The target is a putative pyridoxamine 5'-phosphate oxidase from Donghicola, or possibly one domain of it: MSEATHVSLSALLDLGWGRLLAGAQSRDAAARHPTLATFGLSGWPEMRSVVLRGVNPDAGTLEVHTDVASEKVSELREAPNAGLHVWDPSASLQIRLRGKMKERPRKELPPIWEAVPDQARKVYGGHPYPGYAIQSPYDHTDDPQLDRFAVLKFEVAEIELLLIEADKHKRALYRRVNGFAGQWLAP

The starting design is a minibinder of 63 residues: SLTPDSVKNPKLRKLIRALVKDAKKSKKAMTKYTVKVDGDNYVVYISRGGRVFPFKQKPDDDD

Predicted starting complex, target first:
């Protein structure tokens, strides 16, 4: 973006959604693997990379796929408020999302599961369960199973964008409650 | 945020300029288009403000 151009709140939001859409569309995009933050059951903040599979800007929602047996699913069942974080170096953009992340009903999963390539299905059925202690790094098997497959839908409540620029950085906050109209923040 | 001028493929750029006119009439914040140019499939998102996000499709996604 030209250094002389004034960025509007709507242009910055479009950029944020565009970079998230890139994550859902391309394995090489920065937003493909956002960091998901959850409330840990032991009182620690918990974070891990997840794979972004869907983005719907009109609904203000994102989707990720995961193993239902994973700790993140247990954590989200207890406390669905979550954060998503992306650093996109090609756009010089930090994306911070707050919202609720919840499982989609299991009746909706079969057609989604059928569309998952066989290679990608391997991560939804590990034995022992994700996070269990093992003696060597090879002491696990894959048994991909629909009943281990989960789709998590993230309903965005807030989007915060930080655009890094040579002169002045731009920071904005967008809230669902006012249709993501946006306001500037001090960086 | 990209303009149509930033699209490198000239045939795709020309098509996107026409799609921007359509997207600006939409009630949606982002309008999705699926197009084929020079044998390649693209998904193009265009905001109501006219910003464009083209994605060349690949047959394989094995994250």

The site centres on a helical stretch of the target that presents A11, D14, L15, W17, G18, L21, A22 and Q25. Nearby lie the target's P57 and D58, in a loop, and a charged patch comprising R27, D28, R32 and R53. All structures and binding outcomes described here are computed, not measured.

The starting binder lays its strands against the helix, using M30 from the first, Y45 and S47 from the second, and R51, F53 and F55 from the third. Its K28 and A29 meet target D58, and its acidic tail reaches the charged patch. Each mutant is made from, and compared with, the best sequence so far, called the working design.

The swap S47D greatly reduces predicted binding. Binder S47 rests against target D14 and hydrogen-bonds to it, whereas the mutant cannot be placed reliably on the target. Aspartate would replace a hydrogen-bond donor with a negative charge beside another negative charge, so repulsion is the likely cause. S47 stays.

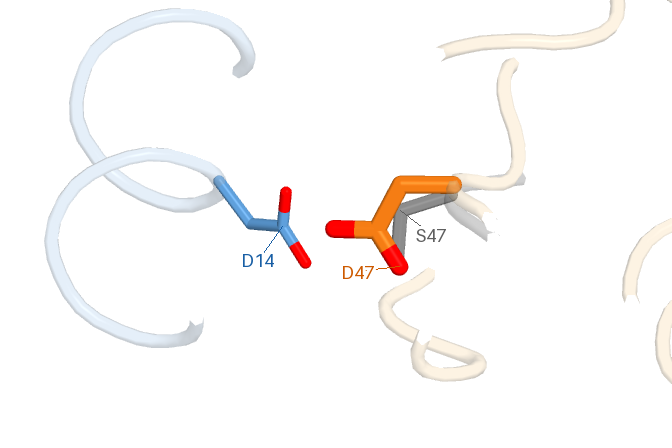
S47D laid onto the earlier pose, with the old side chain in gray, the new one in orange and target D14 in blue. Throughout, dashed lines are the polar contacts of just the one model drawn; the text follows the consensus of the predictions, so the two can differ.

With A29L, predicted binding is greatly improved. The alanine in this binder loop offers only a backbone hydrogen bond to target D58. Leucine keeps that bond and adds packing against target P57. Binder M30 also gains a backbone hydrogen bond to target D58, although binder D61 loses its salt bridge to target R32. The larger nonpolar side chain probably helps seat the two loops together. This mutant becomes the working design.

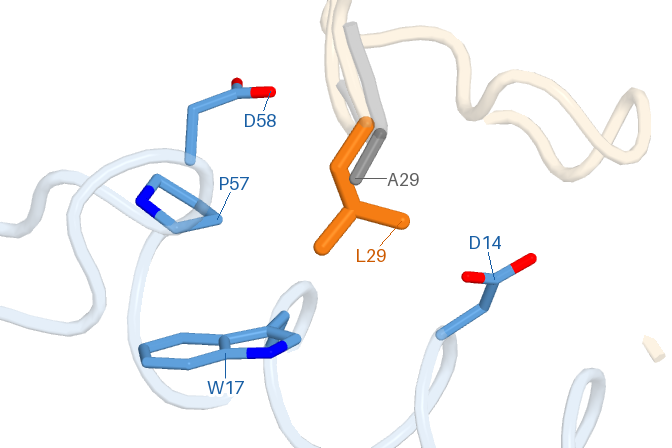
A29L with target D14, W17, P57 and D58.

I46V + R51M leaves predicted binding essentially unchanged. Binder position 46, in the second strand, makes no lasting contact with either side chain. At binder position 51, methionine gives up the salt bridge to target D14, still lies against A11 and D14, and reaches target M1 and L15. Elsewhere, binder L29 and M30 gain contact with target W17, while binder F53 loses contact with target D14 and L15. Gains and losses may cancel, and neither swap is kept.

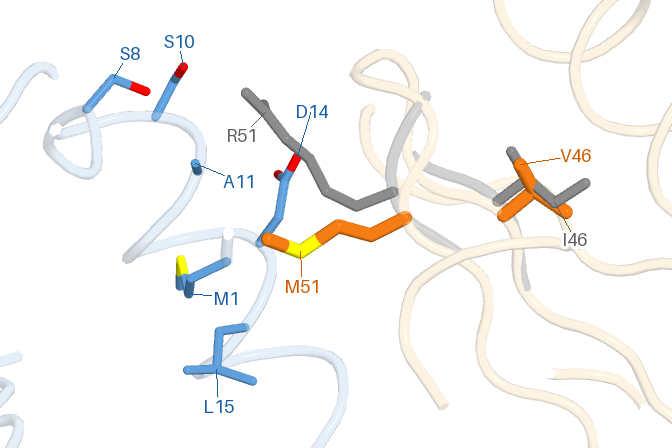
I46V + R51M with target M1, S8, S10, A11, D14 and L15.

Predicted binding for I46V + D62N is also about the same. V46 again has no steady partner. In the binder's tail, where D62 has none either, N62 forms a backbone hydrogen bond to target R53, and binder D60 and D61 engage target R27. These added contacts bring no evident benefit, and the working design stands.

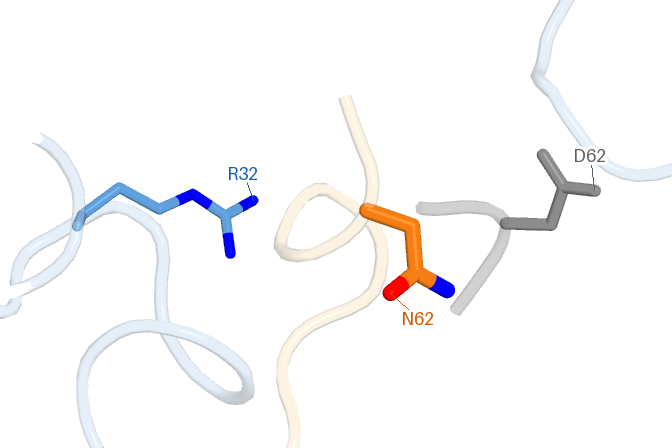
D62N with target R32, the old binder laid onto the new pose.

K28R + F53D sharply reduces predicted binding. In the working design, loop residue K28 only grazes target D58, while F53 covers target D14, L15 and G18. The mutant has no dependable bound model and is set aside. Glycine leaves room on a helix surface for a flat ring, and an acid here would lose that fit while approaching target D14. F53D is therefore the likelier cause, though the pair does not isolate it.

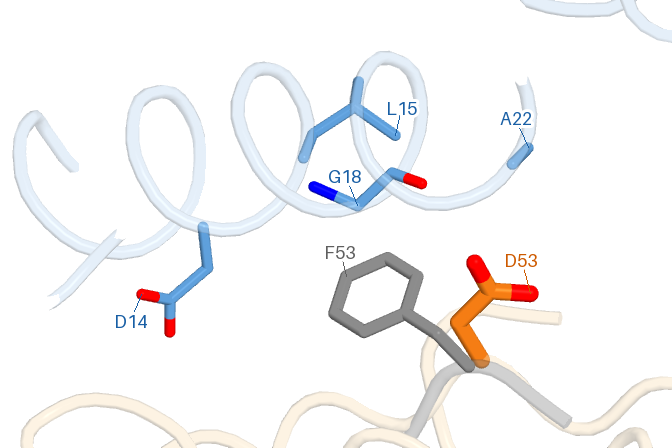
F53D laid onto the earlier pose, with target D14, L15, G18 and A22.

For M30A + F55Y, predicted binding is greatly reduced. Binder M30 ordinarily touches target D14, L21 and P57, and binder F55 lies across target L21, A22 and Q25. Alanine removes most of one side chain, and tyrosine adds a hydroxyl near a largely nonpolar surface. Either could be costly, but the mutant's placement is too uncertain to tell. Both swaps are dropped.

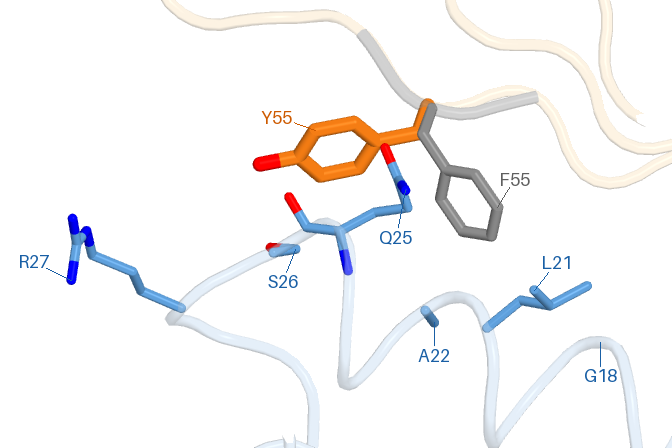
F55Y laid onto the earlier pose, with target G18, L21, A22, Q25, S26 and R27.

The mutant F53N + Q57N shows a large reduction in predicted binding. No convincing complex emerges, and it is discarded. Binder Q57, in a loop, only brushes target Q25 beforehand, so suspicion falls on removing the F53 ring from the target helix. Asparagine is neutral, which suggests that lost nonpolar surface can matter here even without charge repulsion.

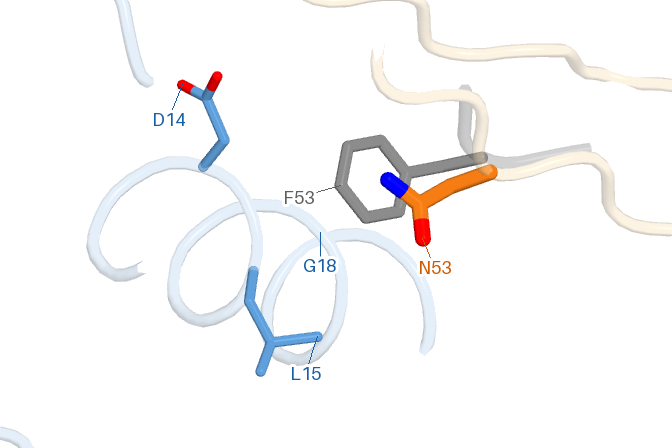
F53N with target D14, L15 and G18.

L2N + R51M improves predicted binding. Near the binder's amino terminus, L2 has no stable contact, whereas N2 lightly touches target M1 and L15. Binder M51 again trades the salt bridge for broader packing over target M1, A11, D14 and L15, and binder Q57 gains a hydrogen bond to target Q25. A flexible nonpolar chain plausibly suits this mostly nonpolar patch. However, R51M gives no gain alongside I46V, so it cannot take sole credit. Both swaps enter the working design.

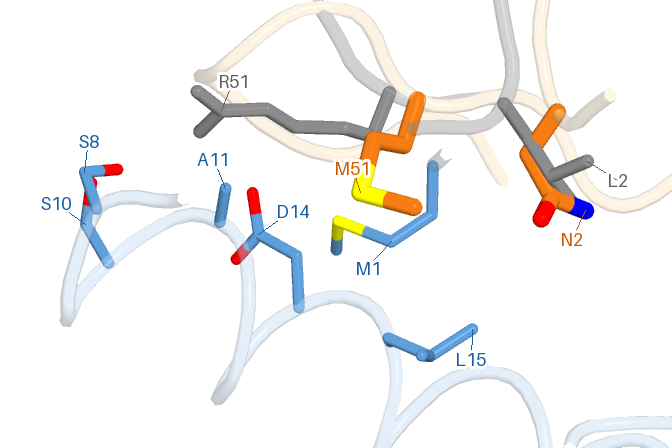
L2N + R51M with target M1, S8, S10, A11, D14 and L15.

Predicted binding is reduced by L29I + M30I. Binder I29 preserves the leucine's contacts, and I30 still meets target W17, L21 and P57. However, the backbone hydrogen bond from position 30 to target D58 disappears, and binder F55 loses contact with target L21. Isoleucine branches close to the backbone and may shift the way this segment sits. L29 and M30 are retained.

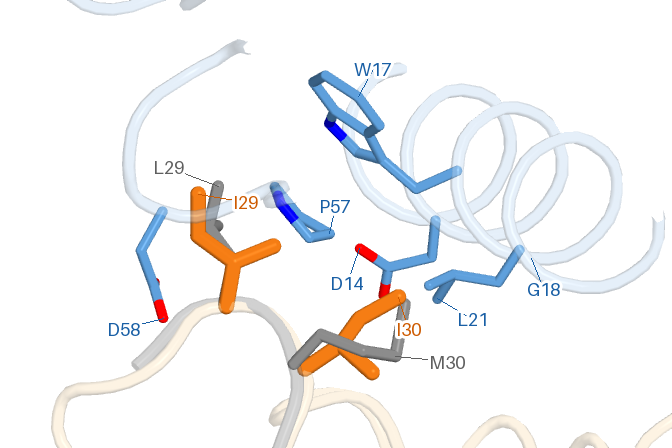
L29I + M30I with target D14, W17, G18, L21, P57 and D58.

With Y45T + M51I, predicted binding is much reduced. Binder Y45 normally reaches target L21 and Q25, while binder M51 spans the patch around target A11 and L15. Both replacements are shorter and branched, and may fail to reach those partners. No trustworthy bound arrangement is available to test that idea, and neither swap is carried forward.

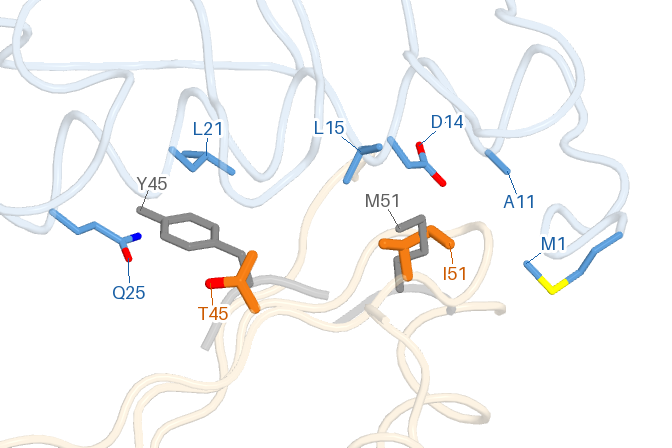
Y45T + M51I with target M1, A11, D14, L15, L21 and Q25.

M30F + M51R greatly reduces predicted binding. Binder F30 adds target D14 and G18 to the methionine's packing partners but lacks its backbone hydrogen bond to target D58. The restored binder R51 touches only target D14, without its former salt bridge, and binder Q57 loses its bond to target Q25. A rigid ring at position 30 may displace its neighbours, although the poorer packing at 51 could also be responsible. The mutant is rejected.

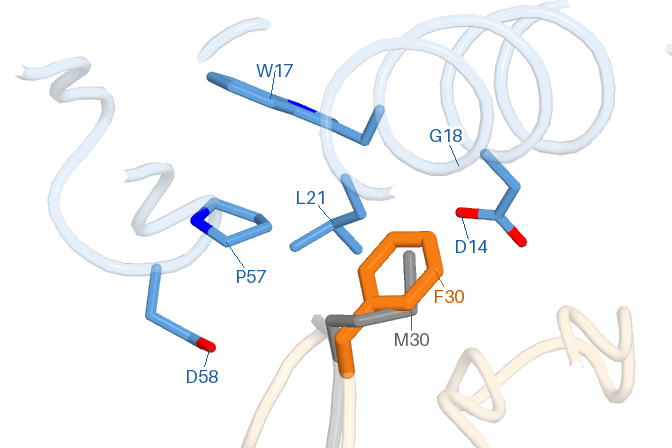
M30F with target D14, W17, G18, L21, P57 and D58.

The pair N2T + M51Y reduces predicted binding. Binder T2 skims target M1 and L15 much as asparagine does. Binder Y51 keeps contact with target A11 and D14 but loses the methionine's contacts with M1 and L15, suggesting that a stiff ring follows this surface less well. The working design keeps N2 and M51.

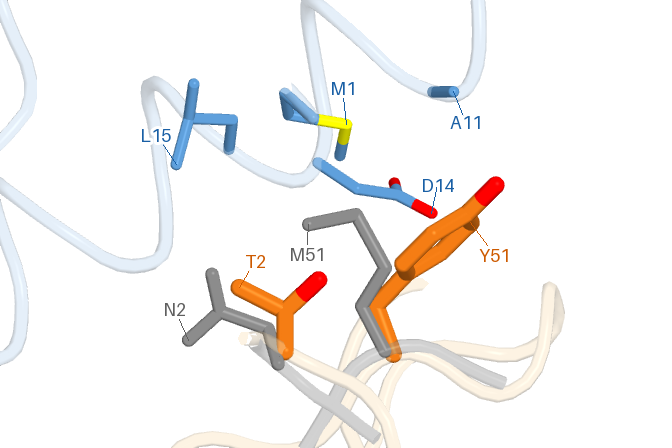
N2T + M51Y with target M1, A11, D14 and L15.

For F55W + D61H, predicted binding is strongly reduced. Binder W55 meets the same target residues as phenylalanine, namely L21, A22 and Q25, while binder H61 loses the aspartate's faint contact with target R27. The hydrogen bonds from binder M30 to target D58 and from binder Q57 to target Q25 both vanish. The larger ring may push the binder out of position, but the loss of negative charge in the tail could contribute. Neither swap is adopted.

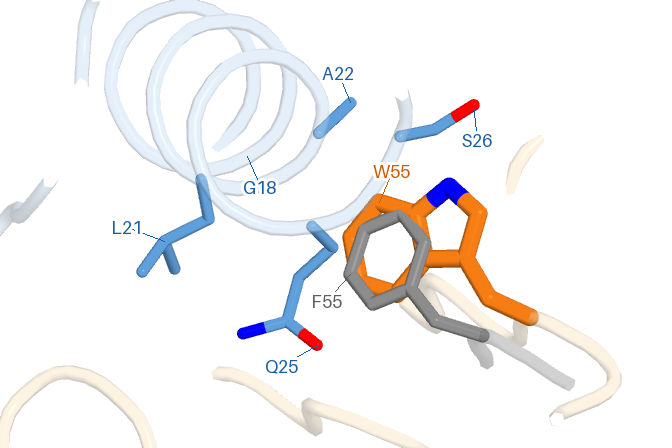
F55W with target G18, L21, A22, Q25 and S26.

On its own, F55S reduces predicted binding. Serine leaves target L21 and A22 uncovered and scarcely reaches Q25. Binder M30 and Q57 lose their hydrogen bonds, and a new salt bridge from binder D63 to target R53 does not make up the difference. This single swap suggests that the phenyl ring both covers nonpolar surface and steadies contacts elsewhere. F55 stays.

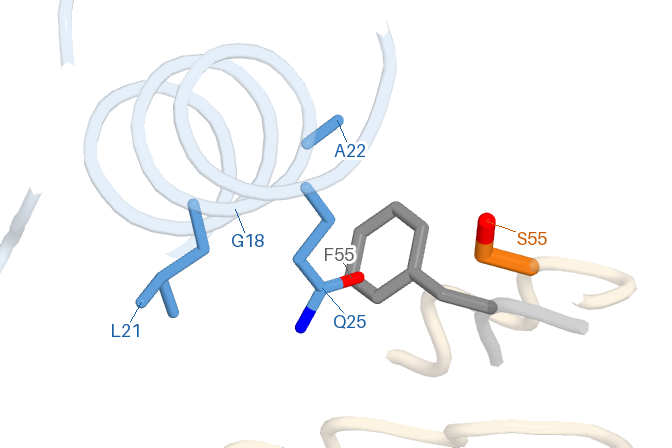
F55S with target G18, L21, A22 and Q25.

Predicted binding is greatly reduced with F53L + D63S. The working design has F53 against target L15 and G18, and its terminal D63 touches target R27, pairs with R32 and makes a backbone hydrogen bond to R53. The mutant finds no well-defined position and is not kept. Losing either the flat ring or a charge suited to the arginines could explain the result.

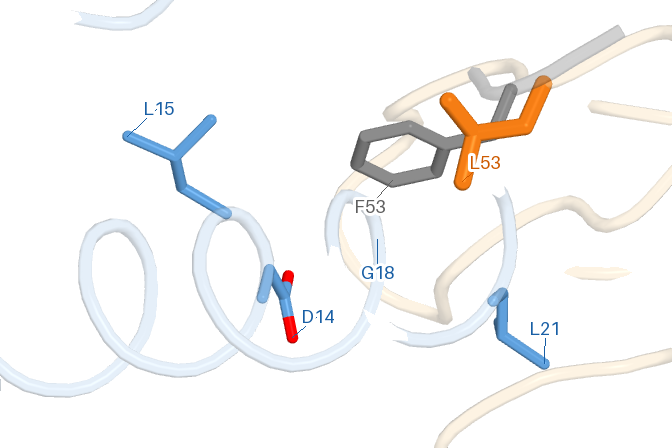
F53L with target D14, L15, G18 and L21.

M51I + F53L likewise brings a large reduction in predicted binding. These neighbours on the binder's third strand normally share target L15, and their replacement leaves no reliable model of the complex. Both new side chains are nonpolar, so shape and reach appear to matter as well as hydrophobicity, although the two effects cannot be separated. M51 and F53 remain.

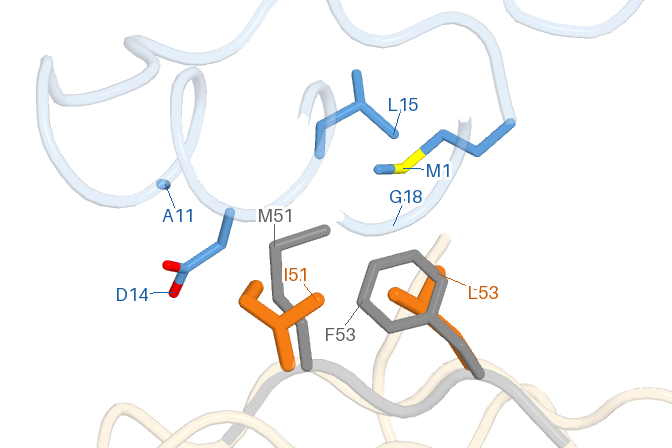
M51I + F53L with target M1, A11, D14, L15 and G18.

With L19M + D62N, predicted binding is improved. Position 19, in the binder's helix, has no persistent target contact before or after. Binder D62 only grazes target P117, whereas N62 settles against it and makes a backbone hydrogen bond to target R53. Salt bridges also form from binder K58 to target D28 and from binder D60 to target R27. Removing one charge from a run of aspartates may let the tail arrange itself better. Yet D62N brings no gain alongside I46V in an earlier background, so L19M or the intervening swaps may matter. Both swaps join the working design.

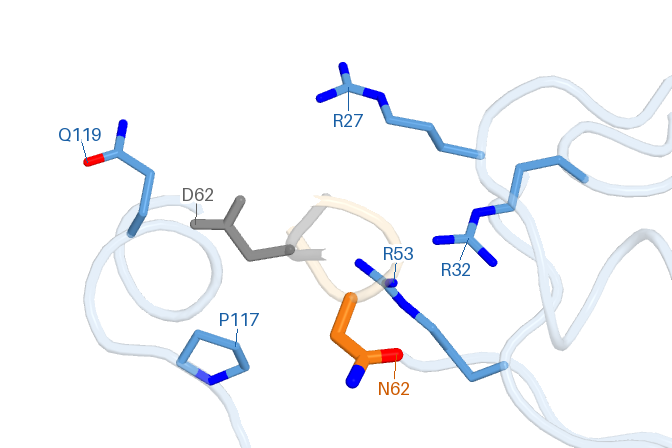
D62N with target R27, R32, R53, P117 and Q119.

D60N leaves predicted binding effectively unchanged. Binder N60 still lies against target R27, with a backbone hydrogen bond in place of the aspartate's salt bridge. That charge pair thus seems dispensable when another polar contact replaces it. The swap is not carried forward.

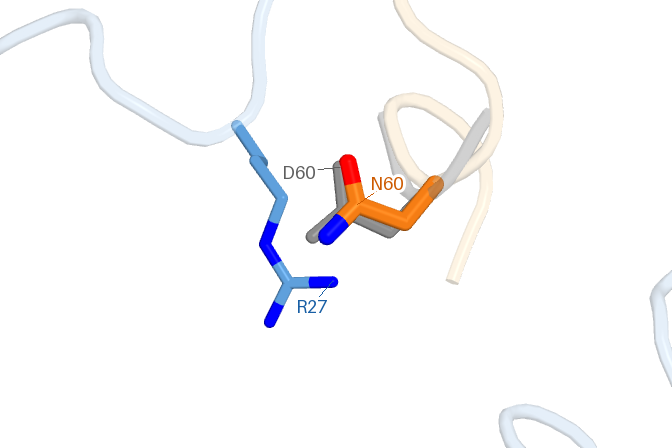
D60N with target R27.

The best design overall carries L2N + L19M + A29L + R51M + D62N, with a confidently modelled interface and predicted binding greatly improved over the start: SNTPDSVKNPKLRKLIRAMVKDAKKSKKLMTKYTVKVDGDNYVVYISRGGMVFPFKQKPDDND

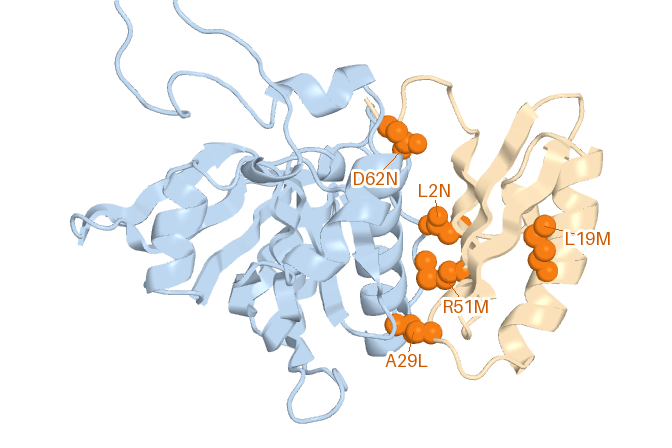
The whole final complex, with the target in pale blue, the binder in pale orange and the side chains that differ from the start as orange spheres.

The predictions favor a binder that covers the target helix with well-fitted, largely nonpolar side chains. They favor phenylalanine at binder position 53, over target L15 and G18, and at 55, over target L21, A22 and Q25, with binder Y45 alongside. Target D14 is suited by a small neutral hydrogen-bond donor at binder position 47. Flexible methionine at binder position 51 fits the patch around target A11 and L15, though its benefit appears only together with binder N2.

At the target's P57 and D58 loop, the predictions favor leucine at binder position 29, the clearest single gain, and methionine at 30, each with its backbone hydrogen bond to D58. The target's charged patch is matched by a polar, mostly acidic binder tail that accepts asparagine at 60 and 62.

The clearest things to avoid are an acid at binder position 47 and a small polar residue at 55. Paired swaps also argue, less directly, against replacing the ring at 53, enlarging the ring at 55, shrinking or stiffening the side chain at 30, placing a ring at 51, or introducing branching next to the backbone at 29, 30, 45 or 51.